# Tuning a minibinder against a STAS/SEC14 domain

The starting design is a helical minibinder of 67 residues, modelled against a STAS/SEC14 domain-containing protein from Reyranella sp.

Target sequence: MPLHWTVDSKERLVITIADGDITRDEAESYIAAVNGAGTHTYRKLFDGSRGDTRMTSEDMLALGVQIRKWQAAGGSNPGPIAVVVPPDKAELLSRVLGILATADRPMRVFSESEPARRWIDSLPK

Starting binder: SFKEKIEELREALKEDEFREFFKKNPRYLKLILMVMMEIISDDDDDDDDAEELVKIFLNALDEVEKE

Structure prediction before any mutation:
Amino acid sequence: MPLHWTVDSKERLVITIADGDITRDEAESYIAAVNGAGTHTYRKLFDGSRGDTRMTSEDMLALGVQIRKWQAAGGSNPGPIAVVVPPDKAELLSRVLGILATADRPMRVFSESEPARRWIDSLPK
Amino acid sequence: SFKEKIEELREALKEDEFREFFKKNPRYLKLILMVMMEIISDDDDDDDDAEELVKIFLNALDEVEKE
């Protein structure tokens, strides 16, 4: 499967790895699984360095609407997130995603998973 | 404020460096959208501001897809 995730309830951590072509069905299944497990406030590591998708803007819009329906039922503040991208993309993506980071929900972009994991492990559960 | 972040983002995405980057690498607009879906939807004031942020990236993706 191009999209892999693990949930560790003891560490309150979700690790997600995209490796290959992610379909809309896979993305919907992933979101349903993590929402069903009650992980919205968990620390998250999302490694998208080897992932891609053929989802169009219409698919992404539909996915966003579906996610909103699930989260409206939950009503939780999201936890911090580390995002892993290829090294030559990290500087520009850090500038864009850095606009979205807040003190209550830190977000960092990394070019390798090991530093990303160390940073996530340093944050409160 | 969130409105200031929205305007900062809007101006950043007009820069030639970012426009060329996303034109060549549309997968990263999709990555940003997926990350935003994980991190923005629960904010208490997210009805208008979160939707506007998502629309900014969706519009950028839509423009790249037309090319």

The binder's third helix lays L31, I32, V35, M36, M37 and I39 against a largely hydrophobic target surface. Its first two helices cover the target's L92, V96 and I99, while the fourth reaches the target's S57, M60 and L61.

Every structure and binding verdict here comes from computation, not measurement. Each trial mutates the incumbent, the best design so far, and is judged against it.

## F21->I + D46->T + L61->F

Is it true that these mutations would leave binding unaffected? No, binding is predicted to drop.

The binder's F21 touches target K89, L92 and L93, whereas I21 reaches only L92. Binder position 61 loses target S57, and position 46 has no stable contact either way. Losing the broad ring at 21 may matter, but the mutations are not separated. The starting design stays.

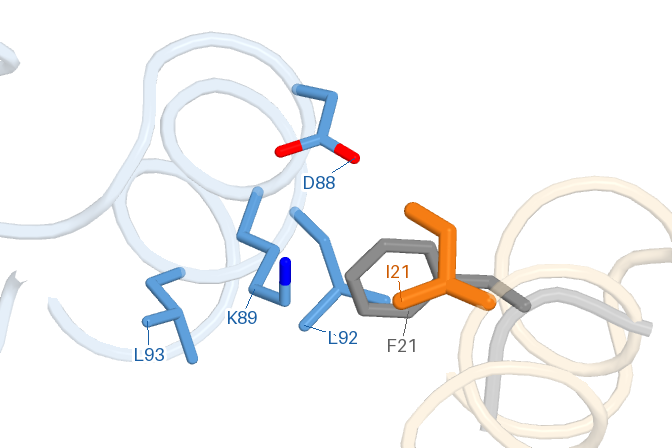
F21->I beside target K89, L92 and L93, with the old side chain gray, the new one orange and target residues blue. The close-ups each come from a single predicted structure, whose polar contacts are dashed; a bond that most other predictions lack is treated as absent in the text.

## F18->M + D62->H

What does this pair do to complex formation? It is predicted to favour it.

The binder's flexible M18 keeps the ring's contacts with target L92, R95 and V96, and nearby F22 gains target L93. Binder H62 gives up a hydrogen bond to target S57. These contacts do not clearly explain the gain. Both mutations carry forward.

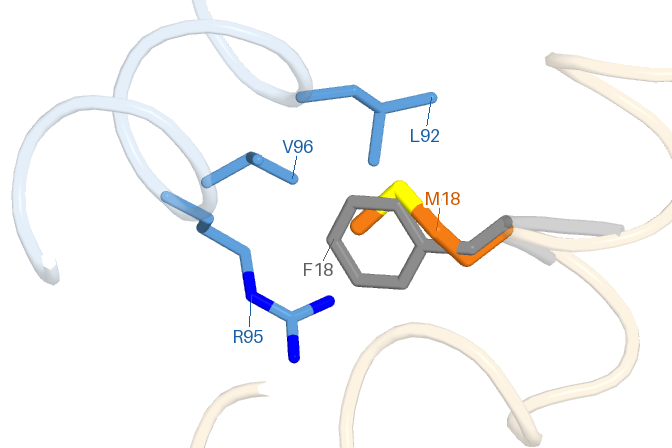
F18->M with target L92, R95 and V96.

## N25->D + K30->R + A50->F

Is this set a help, a hindrance or neither? A large hindrance to predicted binding.

In the incumbent, K30 hydrogen-bonds to the target backbone at T53 and M55, N25 grazes target K89, and A50 makes no lasting contact. The mutant cannot be placed reliably, so the cause remains open. The set is dropped.

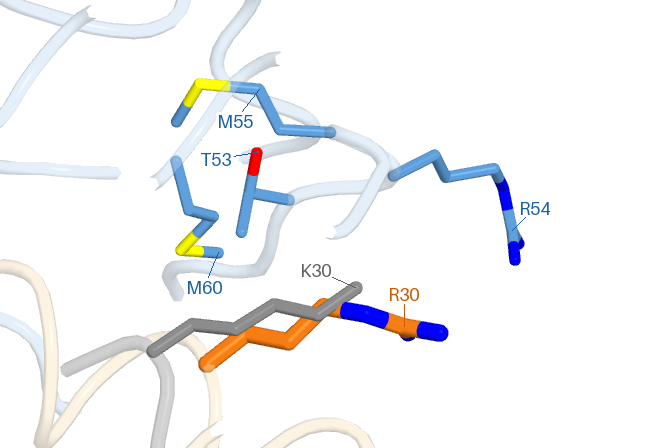
K30->R with target T53, R54, M55 and M60.

## M36->F + D44->A + A50->F

Do these mutations reduce affinity for the target? No, they are predicted to raise it.

Binder M36 touches only target L100, while F36 adds V96 and L97. The binder's new F50 rests on target G64 and R68, and its A44 brushes that arginine. Both rings plausibly improve packing, though the pose also shifts and no single mutation can take the credit. All three are kept.

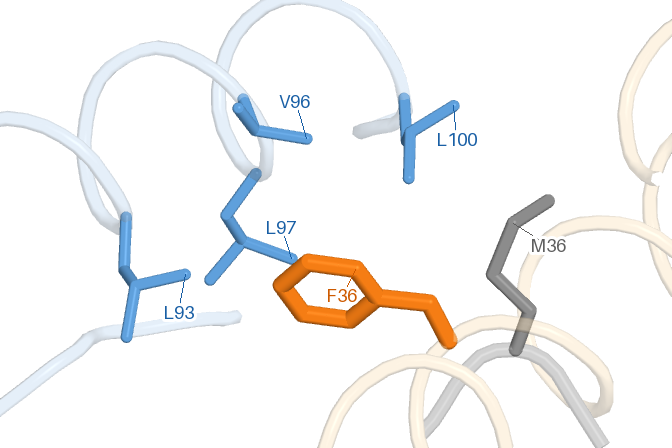
M36->F among target L93, V96, L97 and L100.

## F50->E

Would binding be unaffected by this mutation? No, predicted binding falls sharply.

The binder's E50 forms a salt bridge with target R68 but loses the ring's packing against G64 and R68. Glycine leaves room for a flat ring to lie close to the target helix, and that fit seems worth more than an ion pair. The incumbent keeps F50.

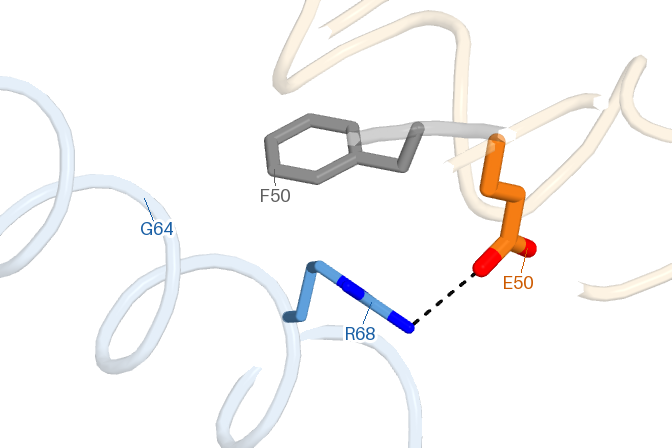
F50->E beside target G64 and R68.

## K30->S + M34->Y + E38->Q

How does complex formation respond to this trio? It is predicted to be strongly disfavoured.

Binder S30 still touches target M60 but loses the hydrogen bond to the M55 backbone. Binder position 34 leaves target A27 and F46 for I67, suggesting that tyrosine does not fit where methionine sits. Binder Q38 trades contact with target I67 for hydrogen bonds to Q71 and R105. None is kept.

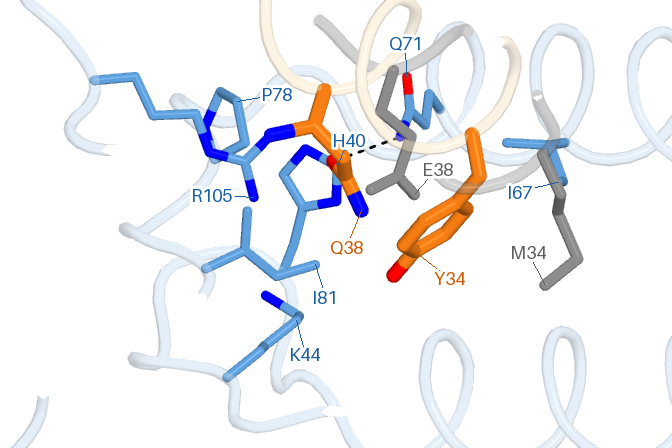
M34->Y + E38->Q near target I67, Q71 and R105, with the old binder laid onto the new pose.

## M18->Q + F50->N

What is your verdict on this pair: help, hindrance or neither? A severe hindrance, by prediction.

The incumbent's M18 covers target L92, R95 and V96, and its F50 covers target G64 and R68. Polar amides probably serve these patches poorly, but there is no trustworthy pose to confirm it. The incumbent stands.

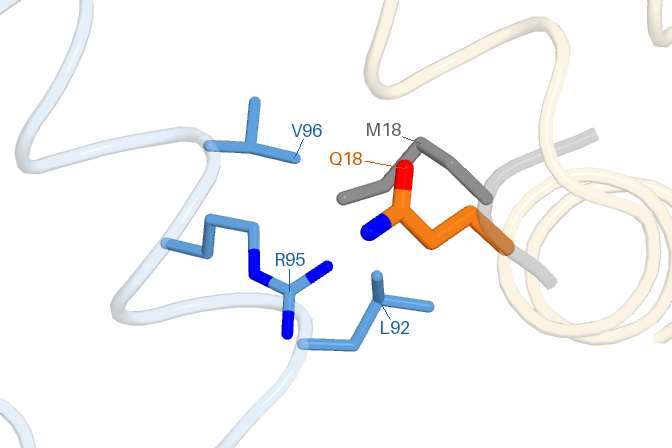
M18->Q with target L92, R95 and V96.

## E38->D

Does this mutation lower the binder's affinity? No, it raises the computed affinity.

Binder E38 lies against the target's hydrophobic I67. Aspartate, one methylene shorter, instead forms a salt bridge with target R105. Giving the charge a partner probably explains the gain, despite a lost hydrogen bond between binder D42 and target Q71. D38 carries forward.

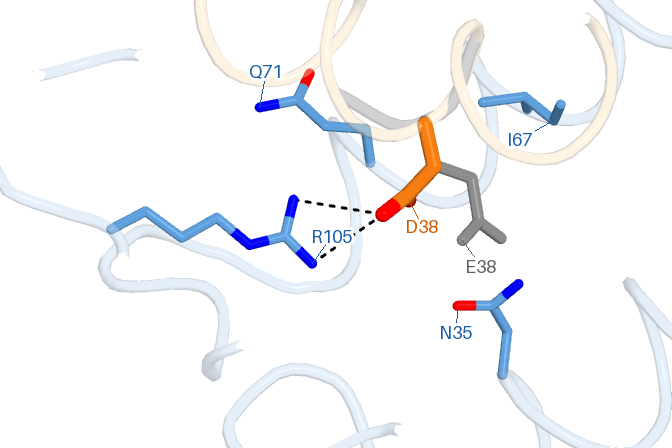
E38->D with target I67, Q71 and R105.

## Y28->F + K30->R + D45->F

Is it true that binding would stay the same here? No, it is expected to drop.

Without its hydroxyl, binder position 28 loses a hydrogen bond to the target's G48 backbone, though it still touches V85, P86 and K89. Binder position 30 switches its hydrogen bond from target M55 to S57, and position 45 only skims target R68 either way. The lost backbone bonds may contribute. The set is discarded.

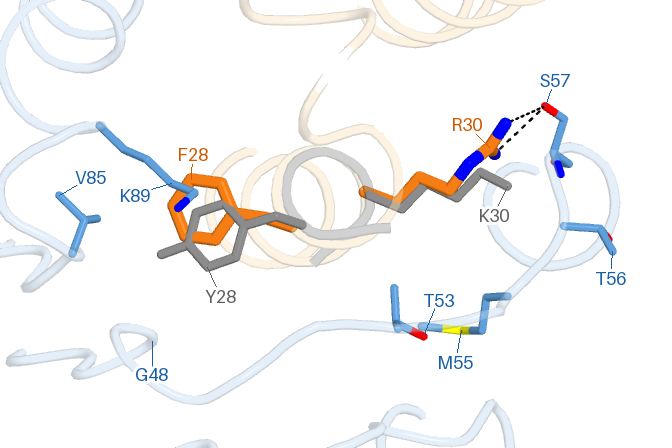
Y28->F + K30->R with target G48, M55, S57, V85 and K89.

## S41->W + F50->W

What outcome do you expect for complex formation? It is predicted to be heavily disfavoured.

Binder W41 replaces serine's hydrogen bonds to target R68 with packing against G64, I67 and R68. Binder W50 keeps target R68 but loses G64. Two bulky indoles may be competing for one small patch. The incumbent is unchanged.

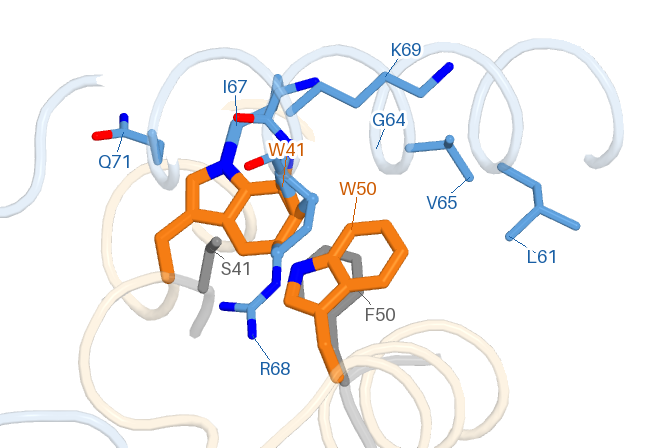
S41->W + F50->W around target G64, I67 and R68.

## I39->L

Does this swap help binding, hinder it or do neither? It hinders predicted binding.

The binder's I39 touches target L100 and M107. Leucine keeps M107, loses L100, and picks up I81 and R105, with a backbone hydrogen bond to the latter. The side chains are isomers, so shape is the likely difference. I39 stays.

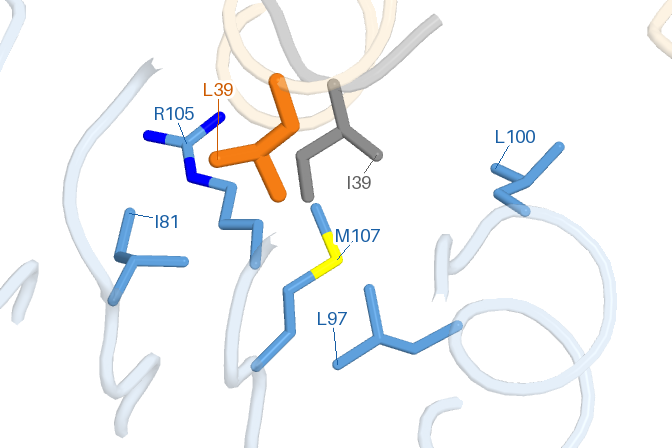
I39->L among target I81, L100, R105 and M107.

## F36->Y + D42->E

Does this pair reduce affinity? Yes, modelled affinity falls greatly.

Binder Y36 retains target V96, L97 and L100 and adds a hydrogen bond to the V96 backbone. Binder E42 reaches target H40 and Q71 but abandons the salt bridge to R105. Either a hydroxyl in hydrophobic surroundings or the lost ion pair could be responsible. Neither mutation is kept.

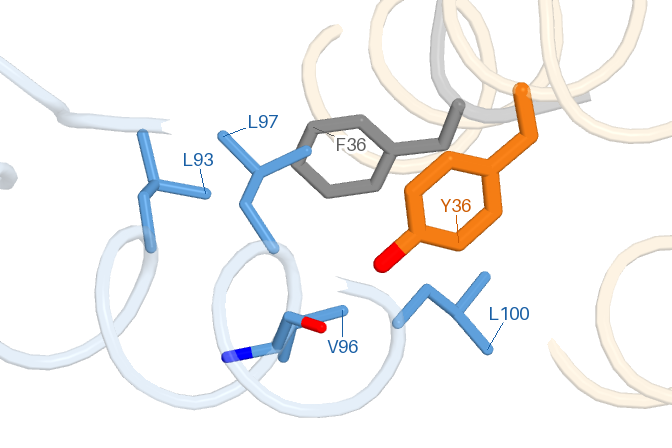
F36->Y among target L93, V96, L97 and L100.

## Y28->W

Would this mutation leave binding unaffected? Yes, predicted binding is essentially unchanged.

Like tyrosine, the binder's W28 hydrogen-bonds to the target's G48 backbone and lies against V85, P86 and K89, while exchanging G51 for L93. Either ring with a hydrogen-bond donor seems to serve. The incumbent retains Y28.

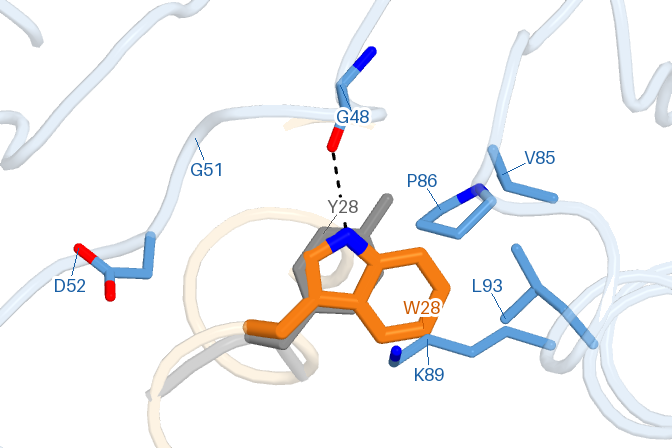
Y28->W with target G48, V85, P86, K89 and L93.

## S41->A

What happens to complex formation with this mutation? It is predicted to stay about the same.

Binder A41 loses the side-chain hydrogen bond to target R68, keeps the backbone one, and touches R68 and Q71. The serine hydroxyl appears dispensable, but with no clear gain, S41 remains.

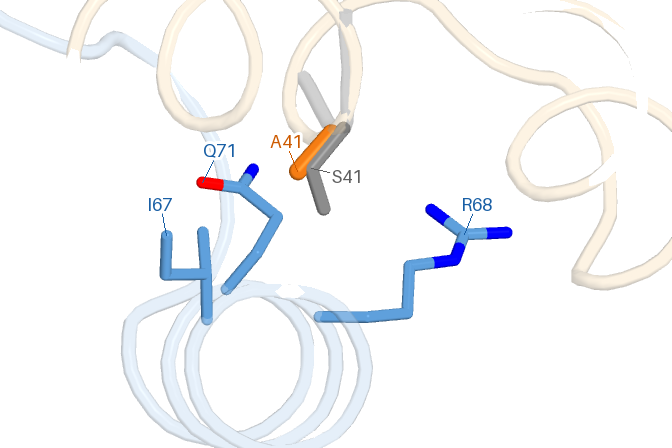
S41->A beside target I67, R68 and Q71.

## F22->R + D43->S + F50->Y

Are these mutations a help, a hindrance or neither? A predicted hindrance.

Binder position 22 loses target V96, and position 43 loosens its contact with target T102. Binder Y50 preserves the packing on target G64 and R68 and adds a hydrogen bond to the G64 backbone. Since binder M18 also loses target R95 and V96, thinner coverage of that helix may be the cost. The incumbent holds.

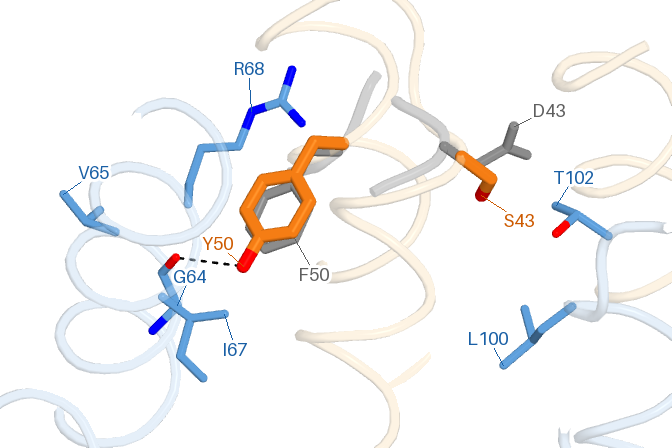
F50->Y + D43->S with target G64, R68, L100 and T102.

## K30->R + I40->A + D46->T

Does this combination weaken affinity? No, it is predicted to strengthen it.

Binder R30 stays on target M60 without the hydrogen bond to M55. Binder A40 gives up target L100, and position 46 still only grazes target R68. Elsewhere, binder Y28 gains target L93 and binder L31 gains target T53. The third helix may settle better, but the mutated residues' own contacts do not explain the result. All three carry forward.

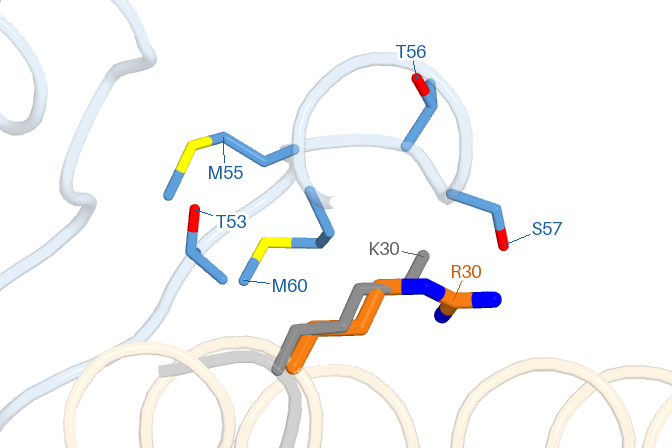
K30->R with target T53, M55, S57 and M60.

## K5->V + L33->Y + M37->S

Is binding indifferent to these mutations? No, it is predicted to drop steeply.

Binder V5 keeps target I99 but loses lysine's hydrogen bonds to the L100 and A101 backbone. Binder S37 scarcely reaches target I67, where methionine covers L63, G64 and I67. These losses plausibly outweigh the new hydrogen bonds from binder Y33 to the target backbone at M60 and G64. The set is rejected.

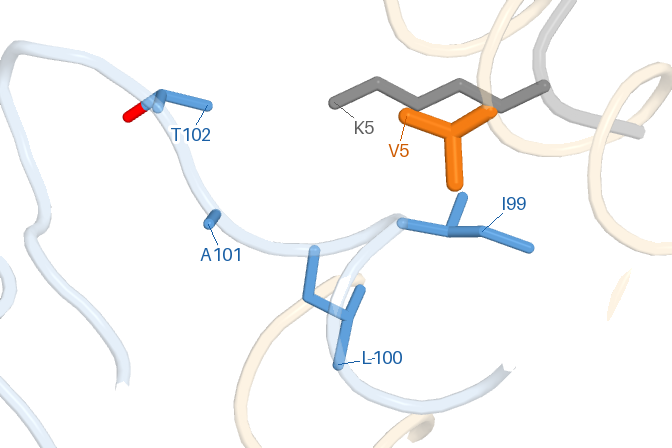
K5->V beside target I99, L100 and A101.

## The resulting design

The best design carries F18->M + K30->R + M36->F + E38->D + I40->A + D44->A + D46->T + A50->F + D62->H. It is predicted to bind far better than the start, with a confidently modelled interface.

Final binder: SFKEKIEELREALKEDEMREFFKKNPRYLRLILMVFMDIASDDADTDDDFEELVKIFLNALHEVEKE

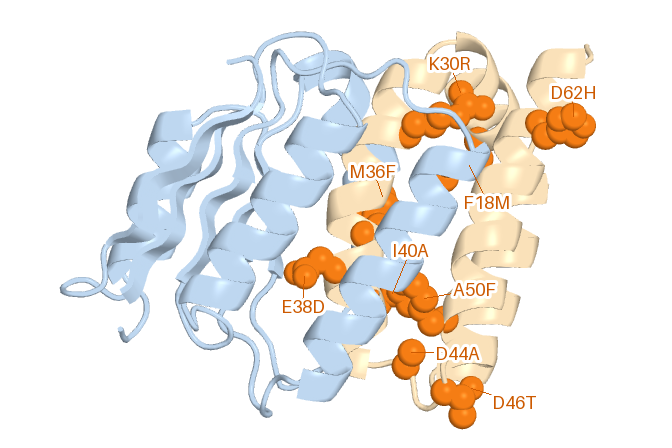
The final complex, with the target pale blue, the binder pale orange and side chains that differ from the start as orange spheres.

## What this target wants

The predictions favour a largely hydrophobic third helix, with binder F36 against target L93, V96, L97 and L100, methionines at 34 and 37, and a nonpolar residue at 18 alongside F21 on the second helix. Binder K5 adds hydrogen bonds to the target backbone. These preferences are inferred from combined mutations.

Single mutations give firmer guidance. On the binder, the predictions favour phenylalanine over glutamate at 50, facing target G64 and R68, aspartate over glutamate at 38, and isoleucine over leucine at 39. Position 28 accepts tyrosine or tryptophan, both bonding to target G48, and position 41 accepts serine or alanine.

They disfavour designs with polar replacements at the hydrophobic contacts or paired tryptophans at 41 and 50. A new hydrogen bond or salt bridge is no reliable substitute for close packing.